The target is tRNA-intron endonuclease.

Target sequence: MSFDFETKISAKFIDEKTIVLNPKMQNILTERGFGELQNNTLVLDSFETLYLLYNNKLELKKVNKNIIFDELIQKYTQKDDDTLTRFLLYRDLRTKGYVVKDGFGFDSDFRVYEKGNYGKKDAKFLIFAFNEGTQQKIGKLYKNIQEITQMGKEPIIAVIERRGEIIYYKINKMNFLENQSELEMKDFNFN

Starting minibinder sequence: MKIPENIGVIVENDGKISLYRRSPNLILFVNEDGELKGYAIRVDLDEEEIEEAYELLIEFLEQ

A model of the two together, with the target as the first chain:
Amino acid sequence: MSFDFETKISAKFIDEKTIVLNPKMQNILTERGFGELQNNTLVLDSFETLYLLYNNKLELKKVNKNIIFDELIQKYTQKDDDTLTRFLLYRDLRTKGYVVKDGFGFDSDFRVYEKGNYGKKDAKFLIFAFNEGTQQKIGKLYKNIQEITQMGKEPIIAVIERRGEIIYYKINKMNFLENQSELEMKDFNFN
Amino acid sequence: MKIPENIGVIVENDGKISLYRRSPNLILFVNEDGELKGYAIRVDLDEEEIEEAYELLIEFLEQ
Repeated sequence: MSFDFETKISAKFIDEKTIVLNPKMQNILTERGFGELQNNTLVLDSFETLYLLYNNKLELKKVNKNIIFDELIQKYTQKDDDTLTRFLLYRDLRTKGYVVKDGFGFDSDFRVYEKGNYGKKDAKFLIFAFNEGTQQKIGKLYKNIQEITQMGKEPIIAVIERRGEIIYYKINKMNFLENQSELEMKDFNFN
Repeated sequence: MKIPENIGVIVENDGKISLYRRSPNLILFVNEDGELKGYAIRVDLDEEEIEEAYELLIEFLEQ
């Protein structure tokens, strides 16, 4: 289903959580892979909330005060410098039609479902954002490529370029022991 | 640098990974000693572009 329904989703911001109480609105969101049900409430994570605010699909209130996209993203950025970069990645994936959930395991940024598979199969892709603030994640990814693949997941690096374009790469670990080559040990001049 | 224009290199040094200037089809991941630890290939390539990327990877390894 498209985002082009006219009714805005009503949510409350309570205890740093975005909560949707209306059952019809909950169904609209869950059909589109947003939120997690907790005791008859639907809880949206931070990037789900930001995305819906960004697209004018969410009215978010703390008590009686509206919270807008600019206020919320600034608040989250103060807690995590990588928030804007990760939001751009989240937005790109959602806009391309993928269901996107928080990463789980291996310090992944997101887990992403193949189109048409949300509710039918597990998420297929683990997304690792690459920028100056994420270099430690790349090291852990190398250590775990084989385990990730054995779980049936594909590790994907998302590179955010200076112009804001996001390029996706399938990462592979070198099998140096199987394919020994003196060329792997040569120095590289790198400016 | 002896790296072809359509290859990017990310070097791990001093706790950070250097990012280069273009949207390459092939990225090489090297440690500070120049040892190749991994590679990444752009996901939206056609078969010819993928073959070219692997050929470049092989050329790099044979240097």

Every structure and every effect on binding described here is computed rather than measured.

Model output for the binder edit Val9→Ala: essentially unaltered binding to the target. Neither valine nor alanine makes a steady target contact from this position in the first strand, so the shorter side chain appears to give up little. The starting design is kept.

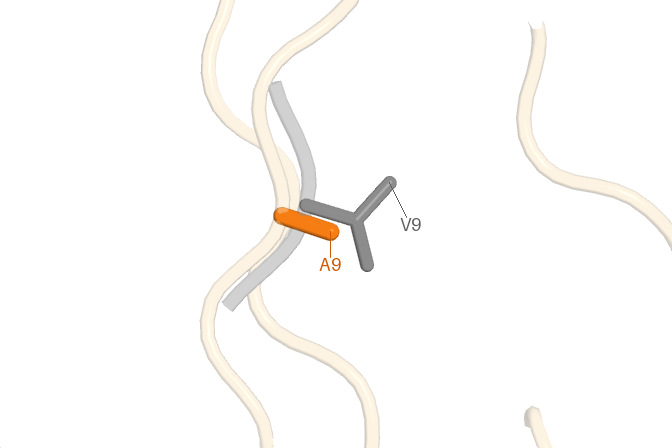
Val9→Ala, with the old side chain gray and the new one orange; target residues, blue in close-ups, are too distant to appear here. These views use one predicted model apiece and draw its polar contacts as dashes; the text counts only contacts that most of the models share.

The candidate with Val11→Glu and Arg21→Glu shows improved predicted binding. In the binder's first strand, Val11 had no steady partner, whereas Glu11 lies against target Lys137, a suitable neighbor for a long polar side chain. In the second strand, Arg21 only grazed target Arg162, and Glu21 sits near the like charge of target Glu132. The binder also shifts, bringing its Ile17 onto target Tyr142 and its Asp44 onto target Asn189 while giving up some packing elsewhere. Glu11 looks the more helpful change, although the edits are not separated. This becomes the best design so far.

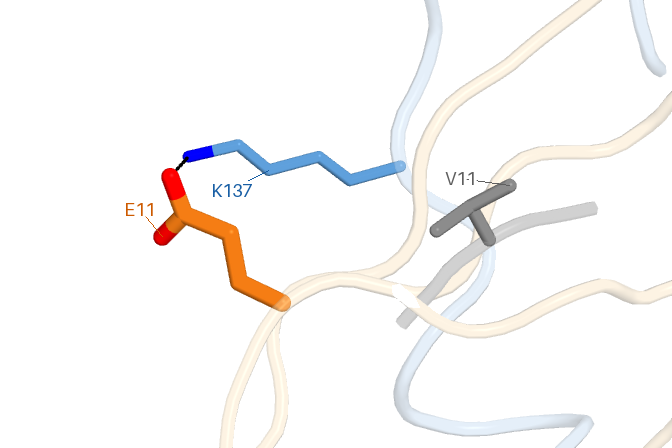
Val11→Glu beside target Lys137, with the old binder laid onto the new pose.

The Leu57→Glu variant of the binder is predicted to lose affinity. Neither residue touches the target steadily from this helix position, yet the pose moves, separating binder Asp44 from target Asn189 and binder Leu61 from target Met174. A charge in place of leucine may disturb how the helix packs. The edit is dropped.

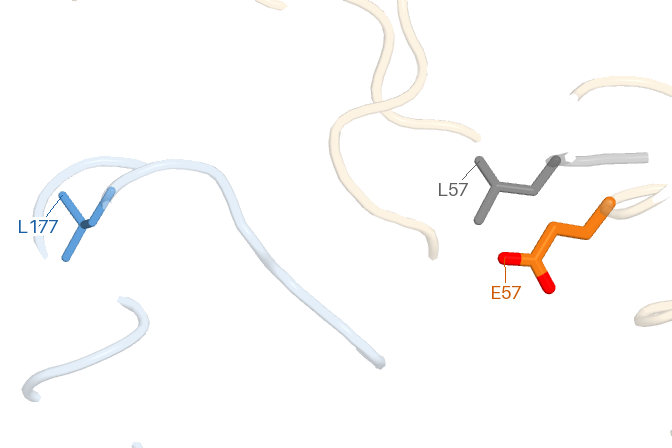
Leu57→Glu, shown with target Leu177.

Binding-wise, the candidate with Asp14→Glu, Glu21→Arg and Lys37→Met is predicted to be improved. The restored Arg21 replaces a likely repulsion with salt bridges to target Glu132 and Glu161. In the binder's fourth strand, Lys37 made hydrogen bonds through its backbone to target Tyr142 and Met174; Met37 instead packs against Tyr142, as suits a flexible nonpolar side chain beside an aromatic ring. Binder Leu57 and Leu61 also reach target Phe176, while loop position 14 has no steady contact before or after. Arg21 and Met37 are the plausible contributors, but neither is isolated. All three edits are carried forward.

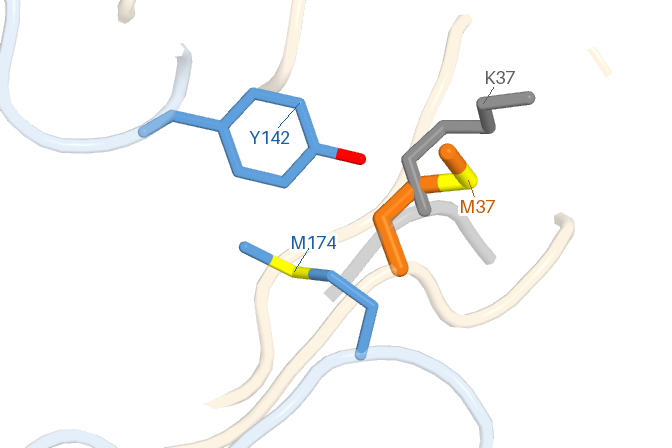
Lys37→Met, shown with target Tyr142 and Met174.

Here is the prediction for Ile7→Met, Glu11→Leu and Tyr54→Phe: binding is down. In the first strand, Met7 loses the light touch that Ile7 had around target Phe130 and Val159, and Leu11 loses the packing and salt bridge that Glu11 made with target Lys137. On the helix, position 54 trades target Leu183 for Asp187. The pose shifts, and binder Arg21 parts from target Glu132. A looser first strand may be responsible, and the edits are discarded.

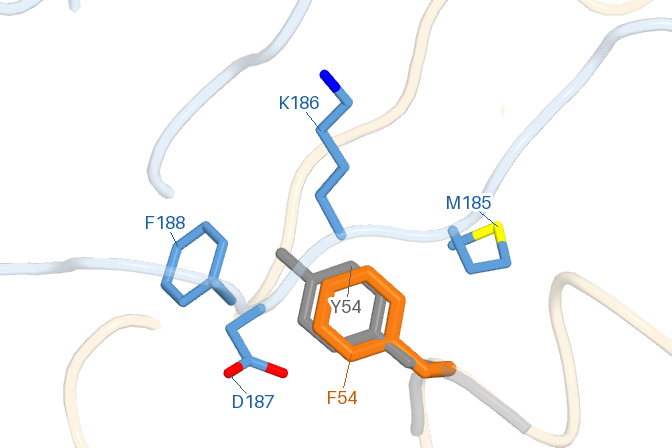
Tyr54→Phe with target Met185, Lys186, Asp187 and Phe188, the old binder overlaid on the new pose.

Model output for Ile7→Val: about the same binding as the best design so far. Valine settles against target Val159, which isoleucine only brushed. Both are branched, nonpolar residues suited to a strand, which may explain why the swap matters so little. Ile7 stays.

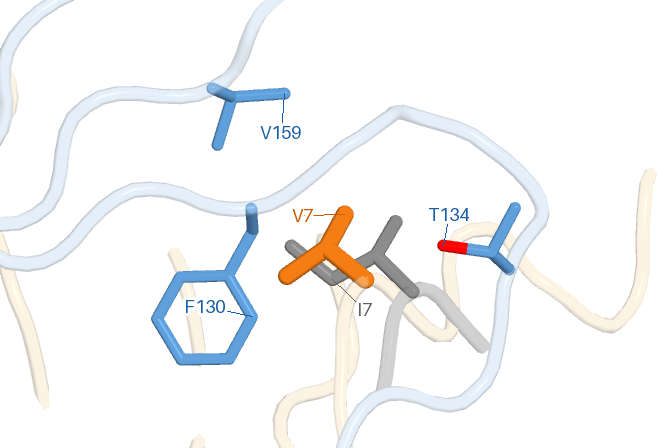
Ile7→Val, shown with target Phe130, Thr134 and Val159.

The Tyr54→Phe candidate shows unchanged predicted binding. Either ring rests on target Leu183, so the hydroxyl seems dispensable. Elsewhere, binder Phe29 gains target Tyr142 while the helix leucines let go of target Phe176. The earlier loss involving Phe54 therefore more likely arose from Met7 or Leu11. Tyr54 is retained.

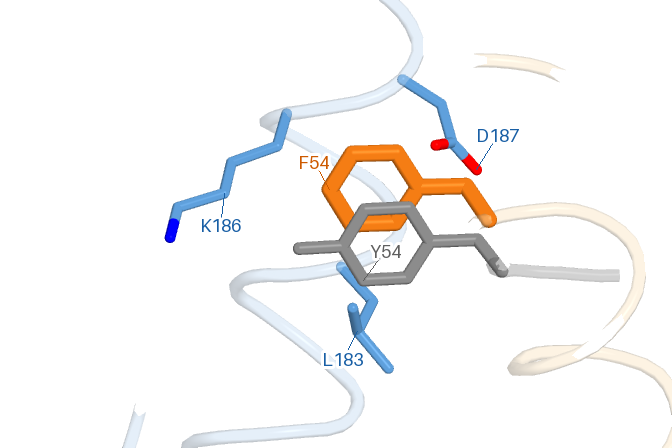
Tyr54→Phe, shown with target Leu183, Lys186 and Asp187.

With Ile7→Val and Asn25→Glu, the binder is expected to lose affinity. Val7 only skims the target, and loop position 25 grazes target Tyr169 as either residue. Because Val7 alone was neutral, suspicion falls on Glu25 or the combination. The contacts do not explain the result: the helix leaves target Phe176, but it did so harmlessly in the previous candidate. Neither edit is kept.

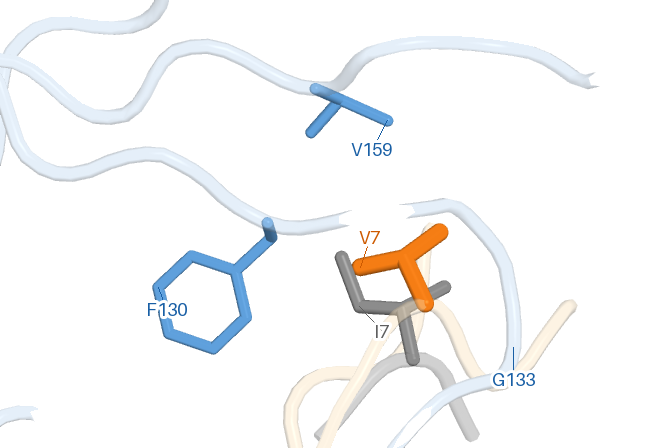
Ile7→Val, shown with target Phe130, Gly133 and Val159.

In modelled binding, the candidate with Ile10→Val, Glu11→Gln and Tyr39→Gly is impaired. In the first strand, the smaller Val10 holds target Ile138 but no longer reaches Tyr142, and Gln11 reduces the salt bridge with target Lys137 to a faint contact. In the fourth strand, Gly39 keeps the backbone hydrogen bond to target Asn172 but has no side chain to pack there. Lost packing and glycine's flexibility could both contribute. The best design so far stands.

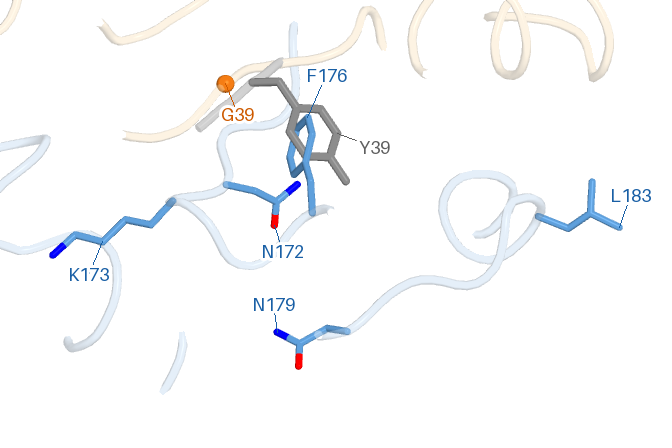
Tyr39→Gly, shown with target Asn172, Lys173, Phe176, Asn179 and Leu183.

Here is the computed call for Tyr39→Phe: binding is flat. Phenylalanine preserves both the backbone bond and the packing with target Asn172 and adds target Leu183, while binder Leu57 loses target Phe176. The ring appears sufficient without its hydroxyl. The edit is not adopted.

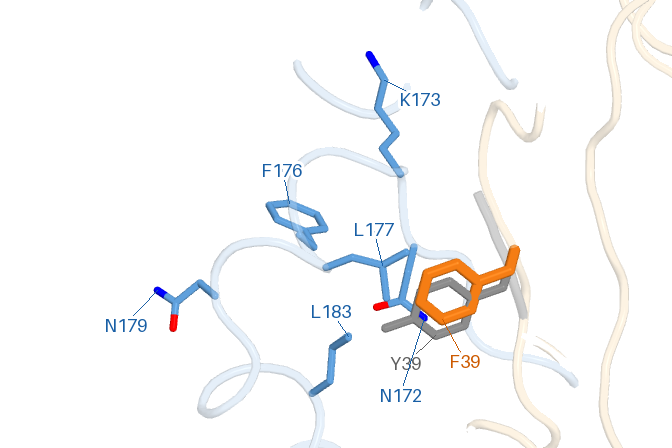
Tyr39→Phe among target residues including Asn172, Phe176, Leu177 and Leu183.

Model output for Gly38→Leu: greatly improved binding to the target. This fourth-strand glycine made only glancing contact with target Asn172, Lys173 and Met174. Leucine reaches into a largely hydrophobic patch formed by target Leu141, Tyr142, Ile145, Ile171 and Lys173, apparently filling space that glycine left empty. The binder's first strand also gains backbone hydrogen bonds, from Ile7 to target Gly133 and from Val9 to target Thr134. These gains evidently outweigh the lost contacts of binder Ile17 with target Tyr142 and of the helix with target Phe176. Made alone, this edit earns the credit and joins the best design so far.

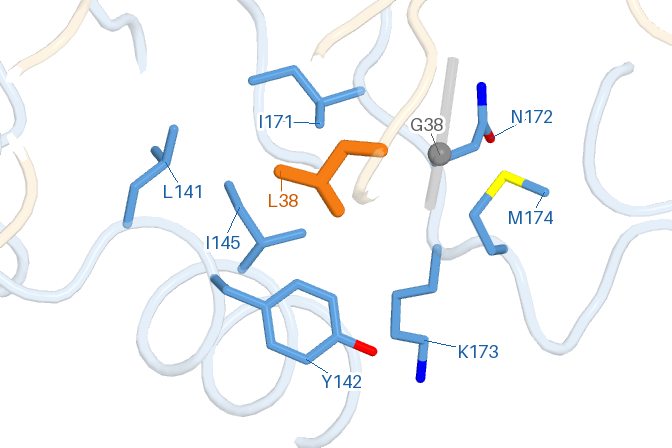
Gly38→Leu among target residues including Leu141, Tyr142, Ile145, Ile171 and Lys173.

The candidate with Glu11→Trp, Lys16→Arg and Leu19→Ala shows reduced predicted binding. Glu11 now hydrogen-bonds to target Gln135, lies against Lys137 and pairs its backbone with target Gln136 and Ile138; bulky Trp11 retains only the Gln136 bond. In the second strand, Arg16 loses a marginal contact with target Gln135, and Ala19 gives up leucine's packing against target Phe130. Neighboring first-strand residues lose packing too. Poorer strand pairing and lost hydrophobic contact are both plausible causes, and the edits are set aside.

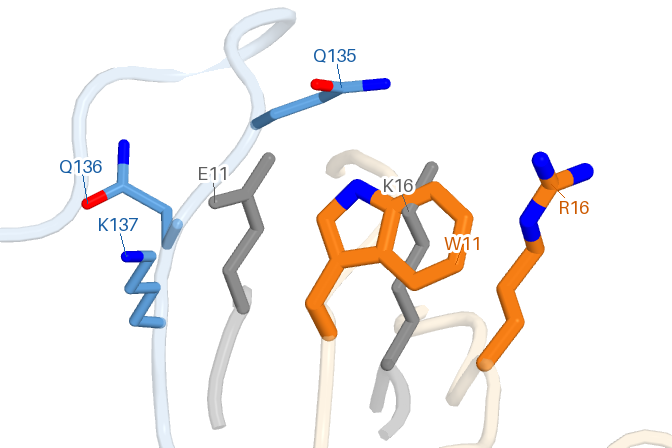
Glu11→Trp and Lys16→Arg, shown with target Gln135, Gln136 and Lys137.

The Tyr54→Arg variant of the binder keeps its predicted affinity. Tyrosine just brushed target Leu177, while arginine lies against target Leu183. Tolerance of such different chemistry suggests that this helix position is peripheral. Tyr54 remains.

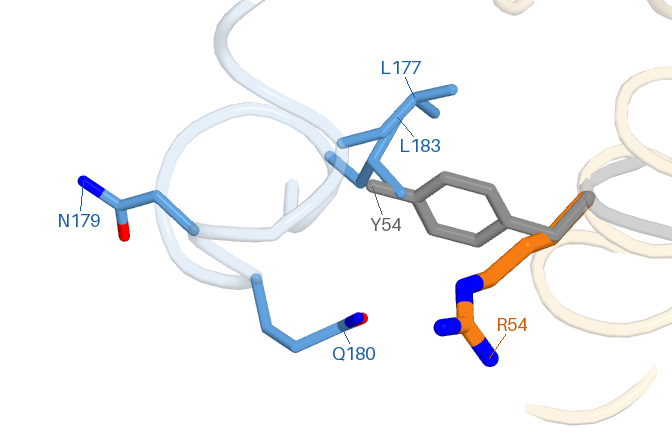
Tyr54→Arg, shown with target Leu177, Asn179, Gln180 and Leu183.

Binding-wise, the Glu11→Gln candidate is computed to be unchanged. Glutamine no longer packs against target Gln135 and Lys137, but it preserves the hydrogen bond to Gln135 and the backbone pairing with target Gln136 and Ile138. In this design, hydrogen bonding at position 11 seems to matter more than negative charge. The best design so far keeps Glu11.

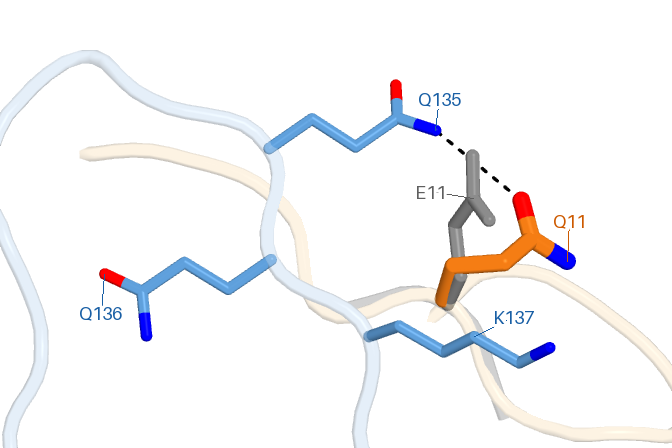
Glu11→Gln, shown with target Gln135, Gln136 and Lys137.

Here is the prediction for Glu11→Leu, Ile27→Met and Val43→Phe: binding is sharply down. Met27, in the third strand, adds target Val159 to its contact with Tyr169. Phe43, in the loop after the fourth strand, keeps its backbone bond to target Tyr168 and gains target Ile156 and Lys170 while losing Phe188. However, the pose shifts, Leu11 has none of glutamate's steady contacts, and binder Ile7 separates from target Gly133 and Val159. Extra local packing apparently cannot make up for a displaced first strand, whichever edit displaces it. None is carried forward.

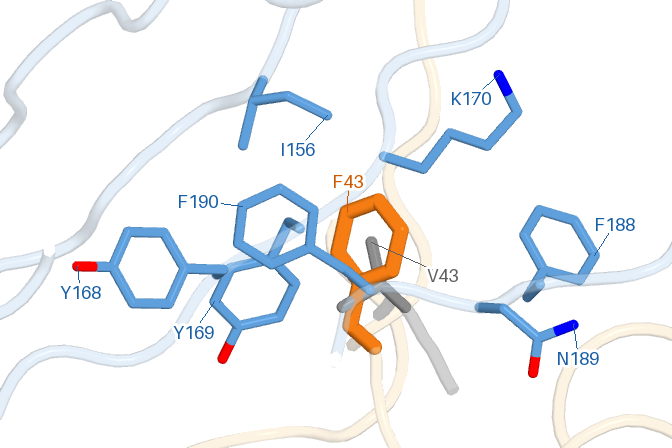
Val43→Phe among target residues including Ile156, Tyr168, Tyr169, Lys170 and Phe190.

Model output for Ile50→Leu and Tyr54→Lys: essentially unaltered binding. Helix position 50 has no steady target partner as either residue, and Lys54 gives up only a slight touch on target Leu177. Little at the interface changes, and the best design so far is kept.

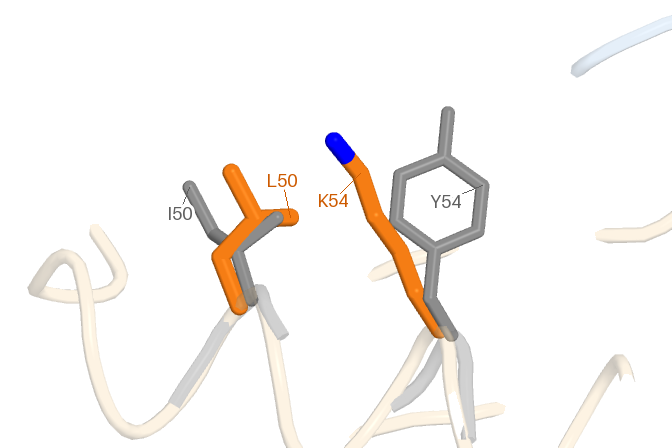
Tyr54→Lys and Ile50→Leu, with the old binder overlaid on the new pose and no target residue near enough to draw.

The candidate with Glu12→His, Arg21→Ile and Tyr54→Phe shows greatly reduced predicted binding. In the first strand, Glu12 packed against target Lys140 and Leu141 and hydrogen-bonded to the backbone of Leu141 and Tyr142. A target helix begins there, and its exposed amide groups would suit a carboxylate. His12 keeps none of these contacts, and nonpolar Ile21 forfeits the salt bridges to target Glu132 and Glu161. Phe54 settles on target Leu177, but the binder shifts and its Ile7 again loses its hold. Since Phe54 alone was neutral earlier, His12, Ile21 or both are the likely cause. The edits are rejected.

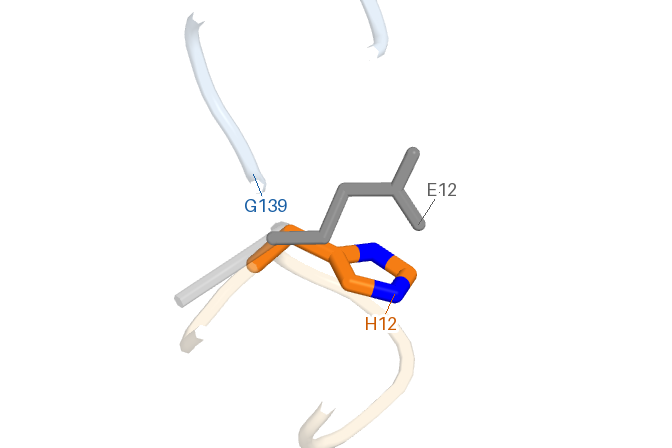
Glu12→His near target Gly139, with the old binder overlaid on the new pose.

The best design overall carries Val11→Glu, Asp14→Glu, Lys37→Met and Gly38→Leu. It is predicted to bind far better than the starting design, and its interface is modelled with confidence.

Final sequence: MKIPENIGVIEENEGKISLYRRSPNLILFVNEDGELMLYAIRVDLDEEEIEEAYELLIEFLEQ

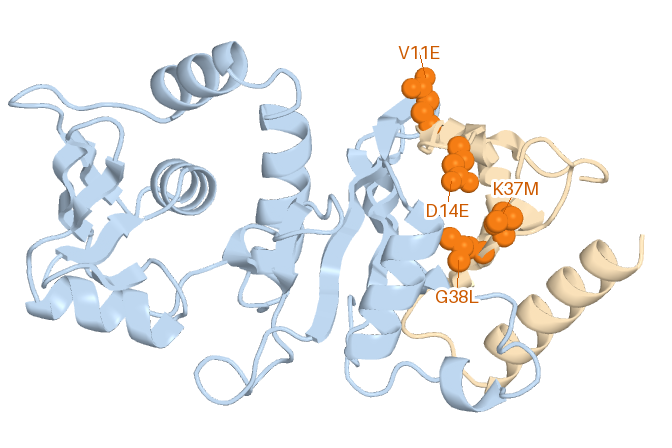
The final complex, with the target pale blue, the binder pale orange and the side chains that differ from the start as orange spheres.

The predictions favor a binder that pairs its backbone with the target along two stretches: binder positions 7 to 13 with target Gly133 to Gly139, and binder positions 39 to 43 with target Tyr168 to Asn172. Between these stretches they favor hydrophobic packing, most clearly from leucine at binder position 38 against target Leu141, Tyr142, Ile145 and Ile171. Binder Ile10, Leu19, Phe29 and Met37 extend that packing, though their individual contributions are not isolated. Isoleucine or valine serves at position 7, and tyrosine or phenylalanine at 39.

Around this core, the predictions favor glutamate or glutamine at binder position 11 beside target Gln135, glutamate at 12 against the start of the target helix, and arginine at 21 facing target Glu132 and Glu161. Binder position 54 tolerates aromatic and positively charged residues alike. The predictions argue against glycine at 38 and glutamate at 57. On the weaker evidence of combined edits, they also disfavor leucine or tryptophan at 11, smaller side chains at 10, 19 and 39, glutamate at 25, removal of the polar contacts at 12 and 21, and added bulk at 27 and 43 when it comes at the cost of first-strand pairing.